# Designing a nanobody against a Vulcanimicrobiota transcriptional repressor

Target, a transcriptional repressor from a Vulcanimicrobiota bacterium (possibly one domain of it): METEYETRPREAIARILRAEPRFFSAAELCARLDESGTPVSRATVYRTLERLAAKGEAALRLNDRGEATFMSCDNGHHHHAICRSCGRVEDVACGALDSFVDRLRSLHGFQLDEHSLEFHGKCRSCV

Starting binder, a 124-residue nanobody: EVQLVESGGGLVQPGGSLRLSCAASGRTDGALLAGWYRQAPGKGRELVAGILVRIGITGYADSVKGRFTISRDNAKNTLYLQMNSLRPEDTAVYYCAFLVEDLDDPGGGVIMYWGQGTLVTVSS

The two are predicted to dock like this:
Amino acid sequence: METEYETRPREAIARILRAEPRFFSAAELCARLDESGTPVSRATVYRTLERLAAKGEAALRLNDRGEATFMSCDNGHHHHAICRSCGRVEDVACGALDSFVDRLRSLHGFQLDEHSLEFHGKCRSCV
Amino acid sequence: EVQLVESGGGLVQPGGSLRLSCAASGRTDGALLAGWYRQAPGKGRELVAGILVRIGITGYADSVKGRFTISRDNAKNTLYLQMNSLRPEDTAVYYCAFLVEDLDDPGGGVIMYWGQGTLVTVSS
Repeated sequence: METEYETRPREAIARILRAEPRFFSAAELCARLDESGTPVSRATVYRTLERLAAKGEAALRLNDRGEATFMSCDNGHHHHAICRSCGRVEDVACGALDSFVDRLRSLHGFQLDEHSLEFHGKCRSCV
Repeated sequence: EVQLVESGGGLVQPGGSLRLSCAASGRTDGALLAGWYRQAPGKGRELVAGILVRIGITGYADSVKGRFTISRDNAKNTLYLQMNSLRPEDTAVYYCAFLVEDLDDPGGGVIMYWGQGTLVTVSS
């Protein structure tokens, strides 16, 4: 059981990322940490995000303003590709997400956004 | 304290390819994020491809996903941008940038270092 009080910057950053399923910039994370009374430097935020991303627990995306942004990928949260014909479900781990999104765009012209992480279509057998 | 030199820009027809290079020198051991920005005439700079320096995880702007690939050669301390299927709207000055921890700032700040830029023109 985790405590309600965080004593370390890493835990504070991870908590913010897990609480909201959206992409945060390092600046947004710093602002949220300031608001919560746990100020953390920009360098520490980047180092923490880097560690989370290395474990597959955060995903990197660039937003429309050209900023690096990050979203939580917890262990129990997998992205799914669901066949609407036969009901087959494939899990898509966050570590493969960018390659998978690029493949869908290349093969089928889909432009996916960060909040549409459940894919519906036809599997290879049903096309 | 970090110097960045871009190369590889030029004139190319729509659908063509170019590979940009960025040679980095100086104190890059504190680097957190590296990337390629571009600036079209009359517009602000935008990050189009980024890489988390220590672990190699990449990210792309939606406008270039599937067409551009960022990579890094650690031995040569060189950042690359492979640009395929180029479009006229990709015309811009492309800048290499490194975001580096400011080790002299007790507040844990960061410094953005920029190259001089290399022009990419996509025109028929």

The target site spanned a helical face (R42, A43, Y46, R47, L49, E50, A53, A54), strand residues (L60, L62, G66, E67, A68, F70) and loop residues S41 and D64. Numbering runs sequentially along each chain, rather than by an antibody scheme.

Nothing was tested at the bench: all structures and effects on binding were computed. Each trial made one substitution in the incumbent, the best design up to that point, and was judged against it.

## 1. I57L

I57L, in CDR2, was predicted to leave binding about the same. Isoleucine had packed against the target's A53, whereas leucine reached its L60. One nonpolar contact apparently stood in for another, and the starting design remained the incumbent.

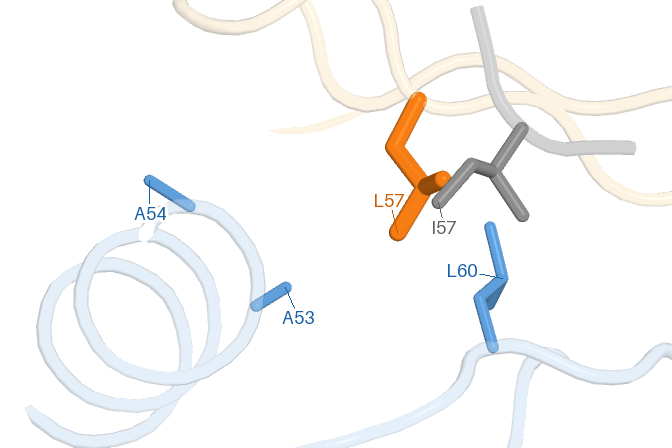
I57L beside target A53, A54 and L60, with the old side chain gray, the new one orange and target residues blue. Throughout, dashed lines are the polar contacts of just the one model drawn; the text goes by what most predictions agree on, which may be fewer bonds.

## 2. L52N

A large weakening of binding was predicted for L52N, also in CDR2. Leucine had rested against the target's F70, and the variant could not be placed with confidence. A small polar amide was probably a poor partner for that ring, and leucine stayed.

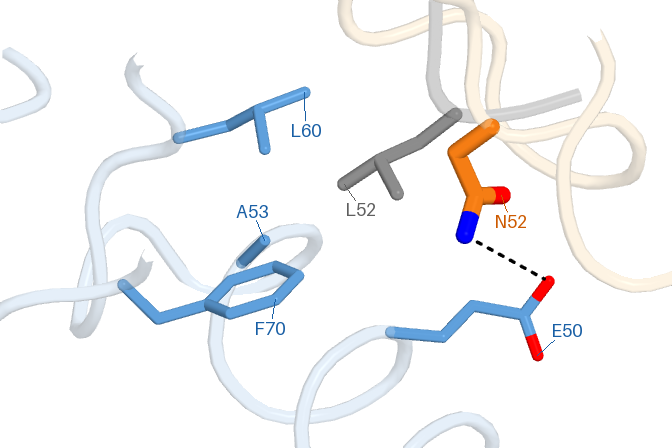
L52N with target E50, A53, L60 and F70.

## 3. L99Y

The CDR3 substitution L99Y was expected to hurt and was dropped. Leucine had packed against the target's Y46, but tyrosine gave no reliable pose. Its rigid ring may have been too bulky there.

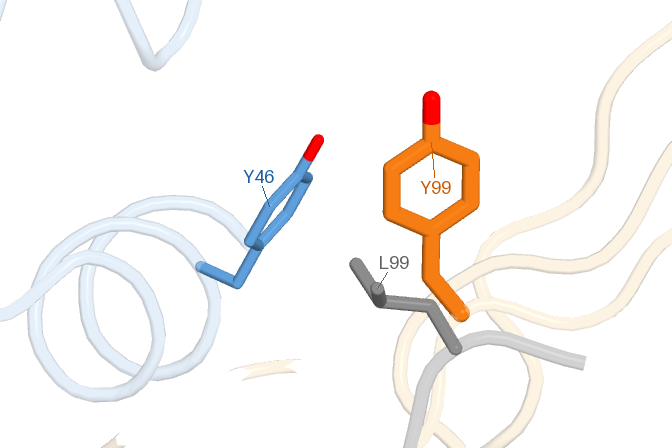
L99Y next to target Y46.

## 4. L99F

L99F was predicted to weaken binding sharply and was discarded. Again, leucine's contact with the target's Y46 gave way to an uncertain pose. Since phenylalanine lacks tyrosine's hydroxyl, the shared ring was the likelier problem.

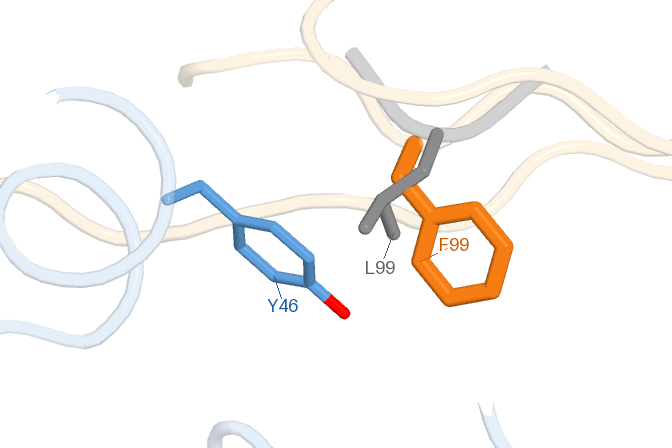
L99F next to target Y46.

## 5. T58W

In CDR2, T58W was expected to hurt badly. Threonine had only grazed the target's L60, and tryptophan left no dependable complex to inspect. A light contact may not have meant room for so large a side chain, and threonine was retained.

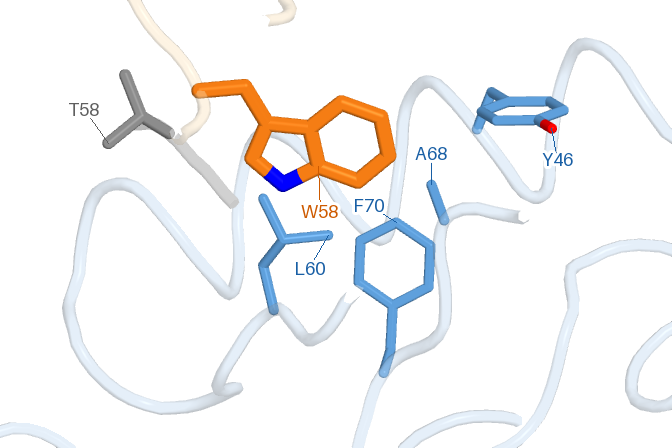
T58W among target Y46, L60, A68 and F70.

## 6. G108D

Predicted binding hardly moved with G108D in CDR3. Aspartate kept glycine's backbone hydrogen bond to the target's A43 and added a backbone hydrogen bond, packing and a salt bridge with its R42. The cost of stripping water from charged groups may have offset these gains. The incumbent stood.

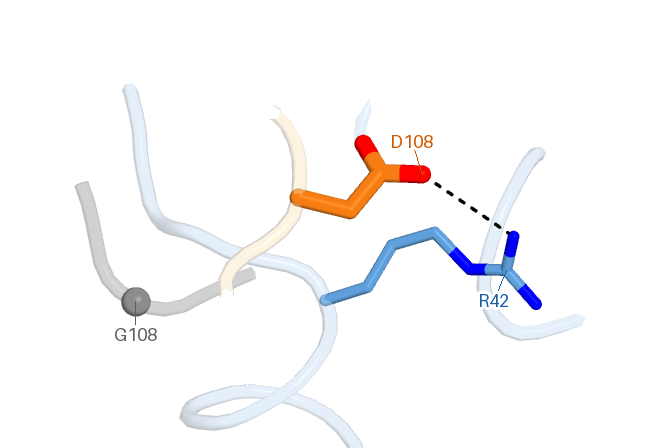
G108D near target R42, with the old binder overlaid on the new pose.

## 7. L99K

L99K was expected neither to help nor to hurt, and was not adopted. Lysine packed on the target's Y46, as leucine had, and also hydrogen-bonded to it. The binder's framework L47 gained a backbone hydrogen bond to target G66 and packing on target A68. Position 99 seemed to accept a flexible chain more readily than a ring.

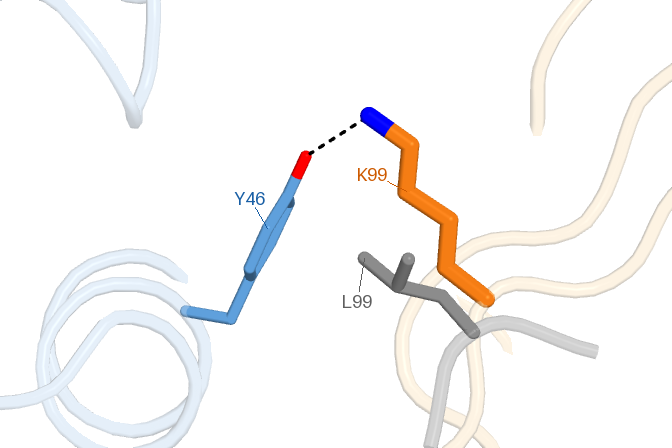
L99K next to target Y46.

## 8. I57M

I57M was predicted to strengthen binding and became the incumbent. Where isoleucine had packed only on the target's A53, methionine reached A53, A59 and L60. The binder's L47 also gained a backbone hydrogen bond to target G66. The longer, flexible chain plausibly bridged surfaces that isoleucine and leucine had each covered only in part.

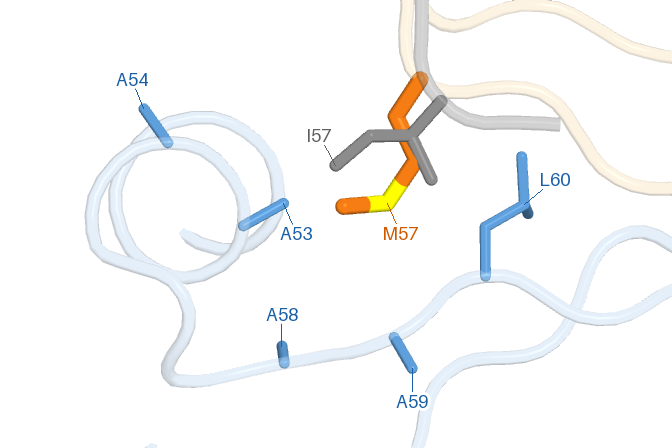
I57M with target A53, A54, A58, A59 and L60.

## 9. L33Y

L33Y, in CDR1, was expected to hurt severely and was rejected. Leucine had lain lightly against the target's Y46 and A68, while the tyrosine variant had no trustworthy pose. Crowding by the ring was a possible cause.

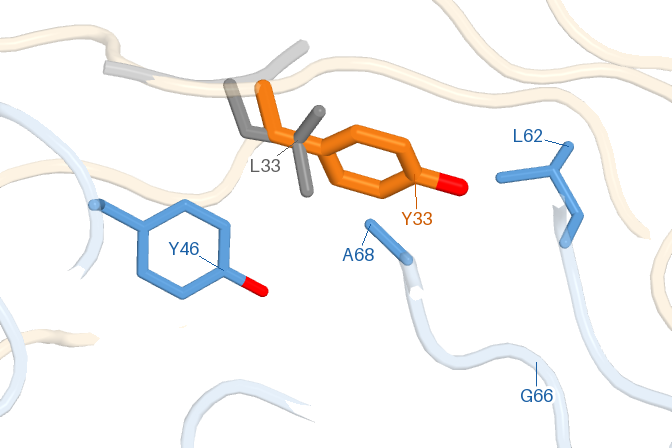
L33Y among target Y46, L62, G66 and A68.

## 10. G50V

The CDR2 substitution G50V was expected to help, and it joined I57M in the incumbent. Glycine had scarcely met the target's L60 and L62, whereas valine packed on both, probably filling a hydrophobic gap. The binder's L33 also gained packing on target Y46. These gains apparently outweighed two losses: binder L47's hydrogen bond to target G66, and binder M57's contact with target A59.

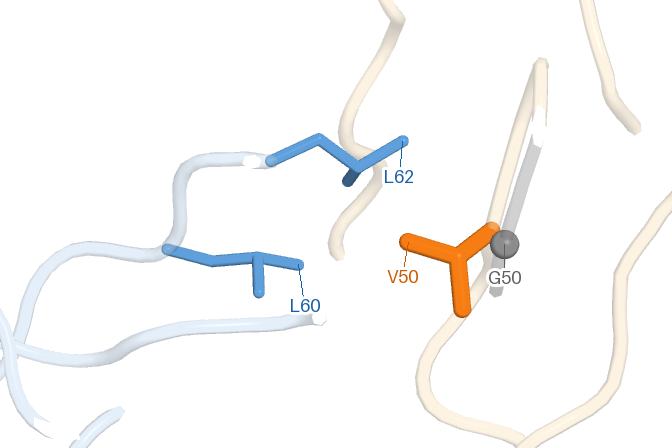
G50V beside target L60 and L62.

## 11. L52W

Stronger binding was predicted for L52W, which was carried forward. Leucine had been packing on the target's L60 and F70. Tryptophan gave up L60 but covered Y46, L49, E50 and F70, spanning helix and strand. The binder's G30 gained a backbone hydrogen bond to target R47, and its R54 traded a backbone hydrogen bond to target E50 for a salt bridge. Read alongside L52N, this suggested a pocket that rewarded a broad, mostly nonpolar side chain.

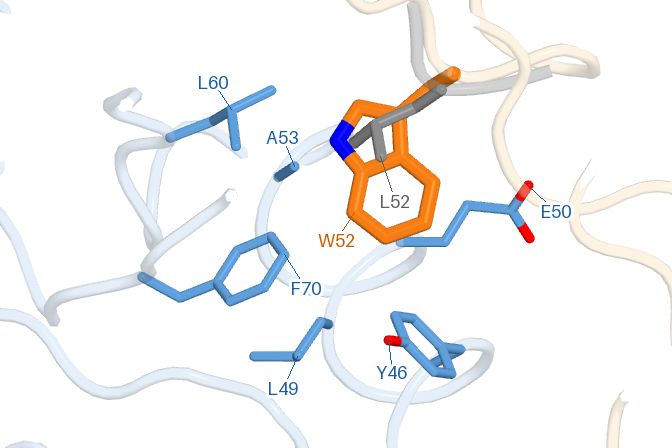
L52W among target Y46, L49, E50, A53, L60 and F70.

## 12. G107D

G107D, in CDR3, made no clear difference to predicted binding. Glycine and aspartate alike only brushed the target's S41, so the new charge seemingly had little to engage. The incumbent kept its glycine.

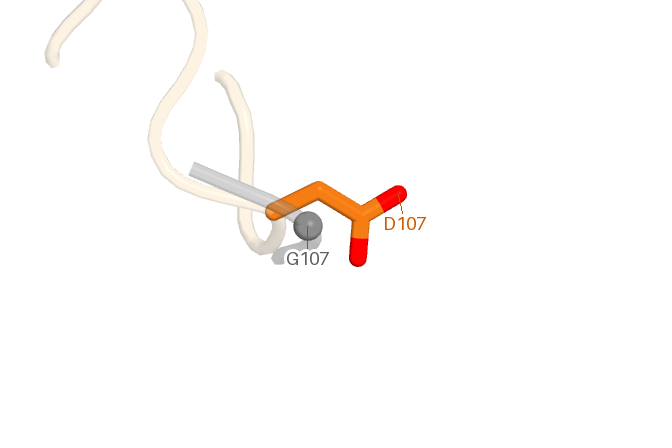
G107D, with no target residue near enough to be drawn.

## 13. V50E

V50E was predicted to weaken binding greatly, so valine stayed. Valine had packed on the target's L60 and L62, and glutamate yielded no credible pose. Burying a charge against two leucines was probably costly.

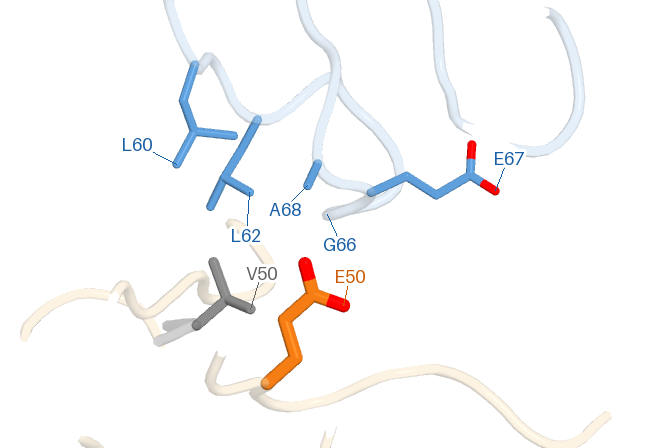
V50E with target L60, L62, G66, E67 and A68.

## 14. I55S

I55S, in CDR2, was expected to hurt considerably and was set aside. Isoleucine had covered the target's E50, A53 and A54. Serine packed only on E50, though it made side-chain and backbone hydrogen bonds to it. Elsewhere, binder G30 lost its hydrogen bond to target R47, binder V50 lost target L60, and binder L32 shifted from target Y46 to A43. The new hydrogen bonds apparently could not replace the nonpolar cover and the contacts lost with it.

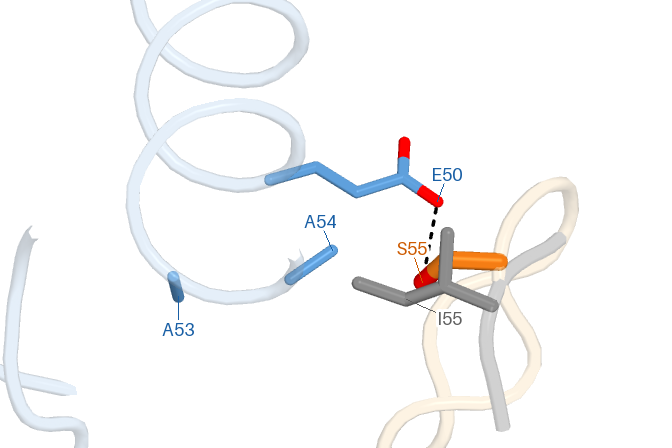
I55S beside target E50, A53 and A54.

## 15. M57V

With M57V, predicted binding was essentially unchanged, and methionine remained. By then methionine packed only on the target's A53, while valine just skimmed A53 and L60. Methionine's earlier advantage may have faded once positions 50 and 52 had grown, though no trial isolated that effect.

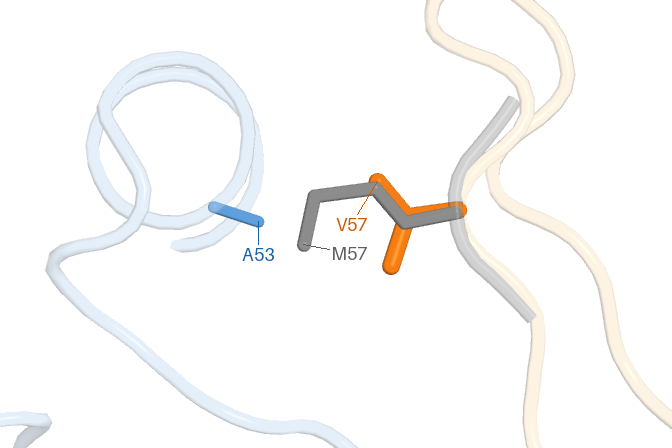
M57V near target A53, with the old binder overlaid on the new pose.

## 16. V110R

A steep loss of binding was predicted for V110R in CDR3. Valine had packed on the target's R42 and A43, and arginine could not be modelled in a convincing pose. Its length, and its positive charge near R42, were both plausible causes. Valine was kept.

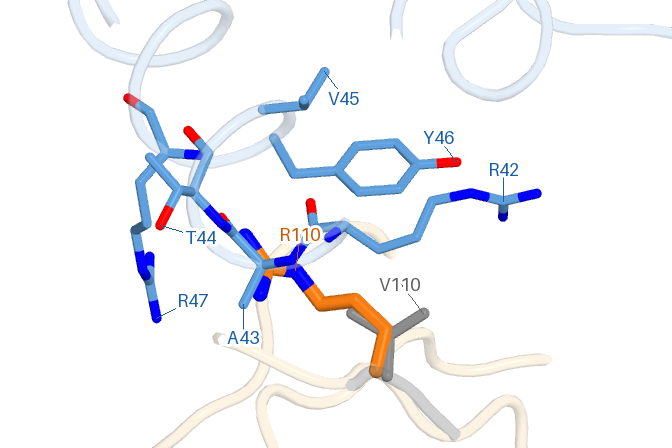
V110R overlaid on the earlier design's pose, with target R42, A43, T44, V45, Y46 and R47.

## 17. G108P

G108P was expected to have little effect, and the incumbent held. Glycine's backbone had hydrogen-bonded to the target's S41 and A43. Proline kept the S41 bond and packed on A43 instead, apparently an even exchange.

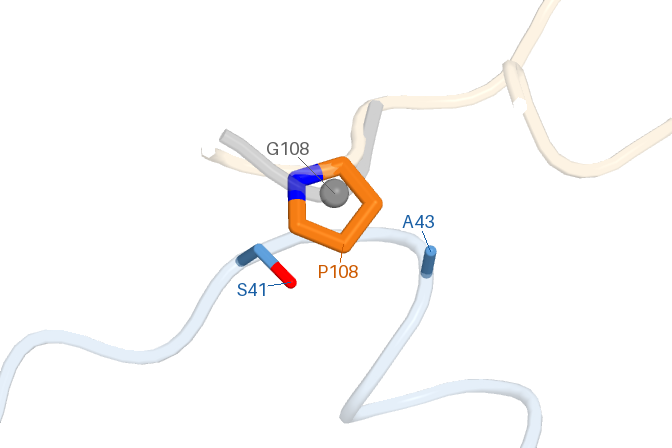
G108P beside target S41 and A43, with the old binder overlaid on the new pose.

## 18. G30P

In CDR1, G30P left predicted binding much as it was and was not taken up. Both residues made a backbone hydrogen bond to the target's R47, so this contact did not appear to need glycine's flexibility.

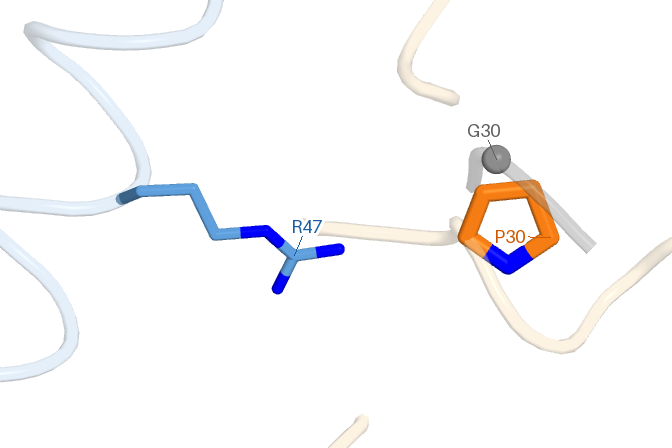
G30P next to target R47.

## What the target wants from a binder

Best design overall: EVQLVESGGGLVQPGGSLRLSCAASGRTDGALLAGWYRQAPGKGRELVAVIWVRIGMTGYADSVKGRFTISRDNAKNTLYLQMNSLRPEDTAVYYCAFLVEDLDDPGGGVIMYWGQGTLVTVSS

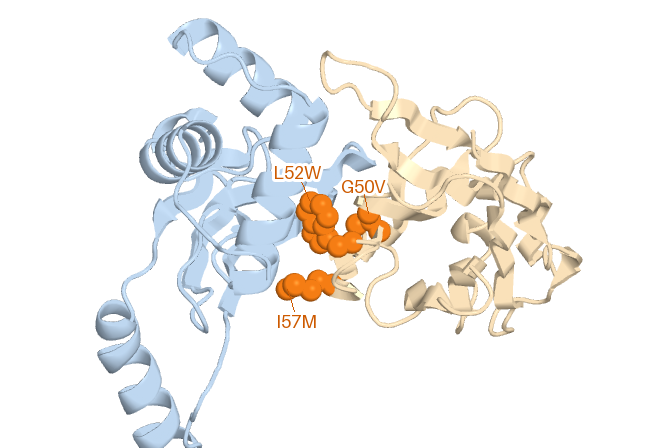
The whole final complex, with the target pale blue, the binder pale orange and side chains that differ from the start as orange spheres.

This design carried I57M, G50V and L52W, all in CDR2. It was predicted to bind far more strongly than the start, although its modelled interface was only moderately confident.

The predictions favored nonpolar packing across the target's helix and strands. In the binder, that meant valine at 50 against target L60 and L62, tryptophan at 52 between target Y46 and F70, and isoleucine at 55 over target E50, A53 and A54. Methionine suited position 57, though valine later did about as well. Binder L32, L33 and L99 surrounded target Y46, and binder V110 covered target R42 and A43.

Other contacts in the final model were never varied directly: salt bridges from binder R54 to target E50 and from binder E101 to target R47, and binder L47 against target L62, G66 and A68. Binder positions 30, 107 and 108 tolerated the substitutions tried without predicted gain, even when a salt bridge was added.

The predictions argued against small polar residues at binder positions 52 and 55, glutamate at 50, arginine at 110, and the aromatic rings tried at 33, 58 and 99. They favored added bulk only where a nonpolar surface seemed to have room for it.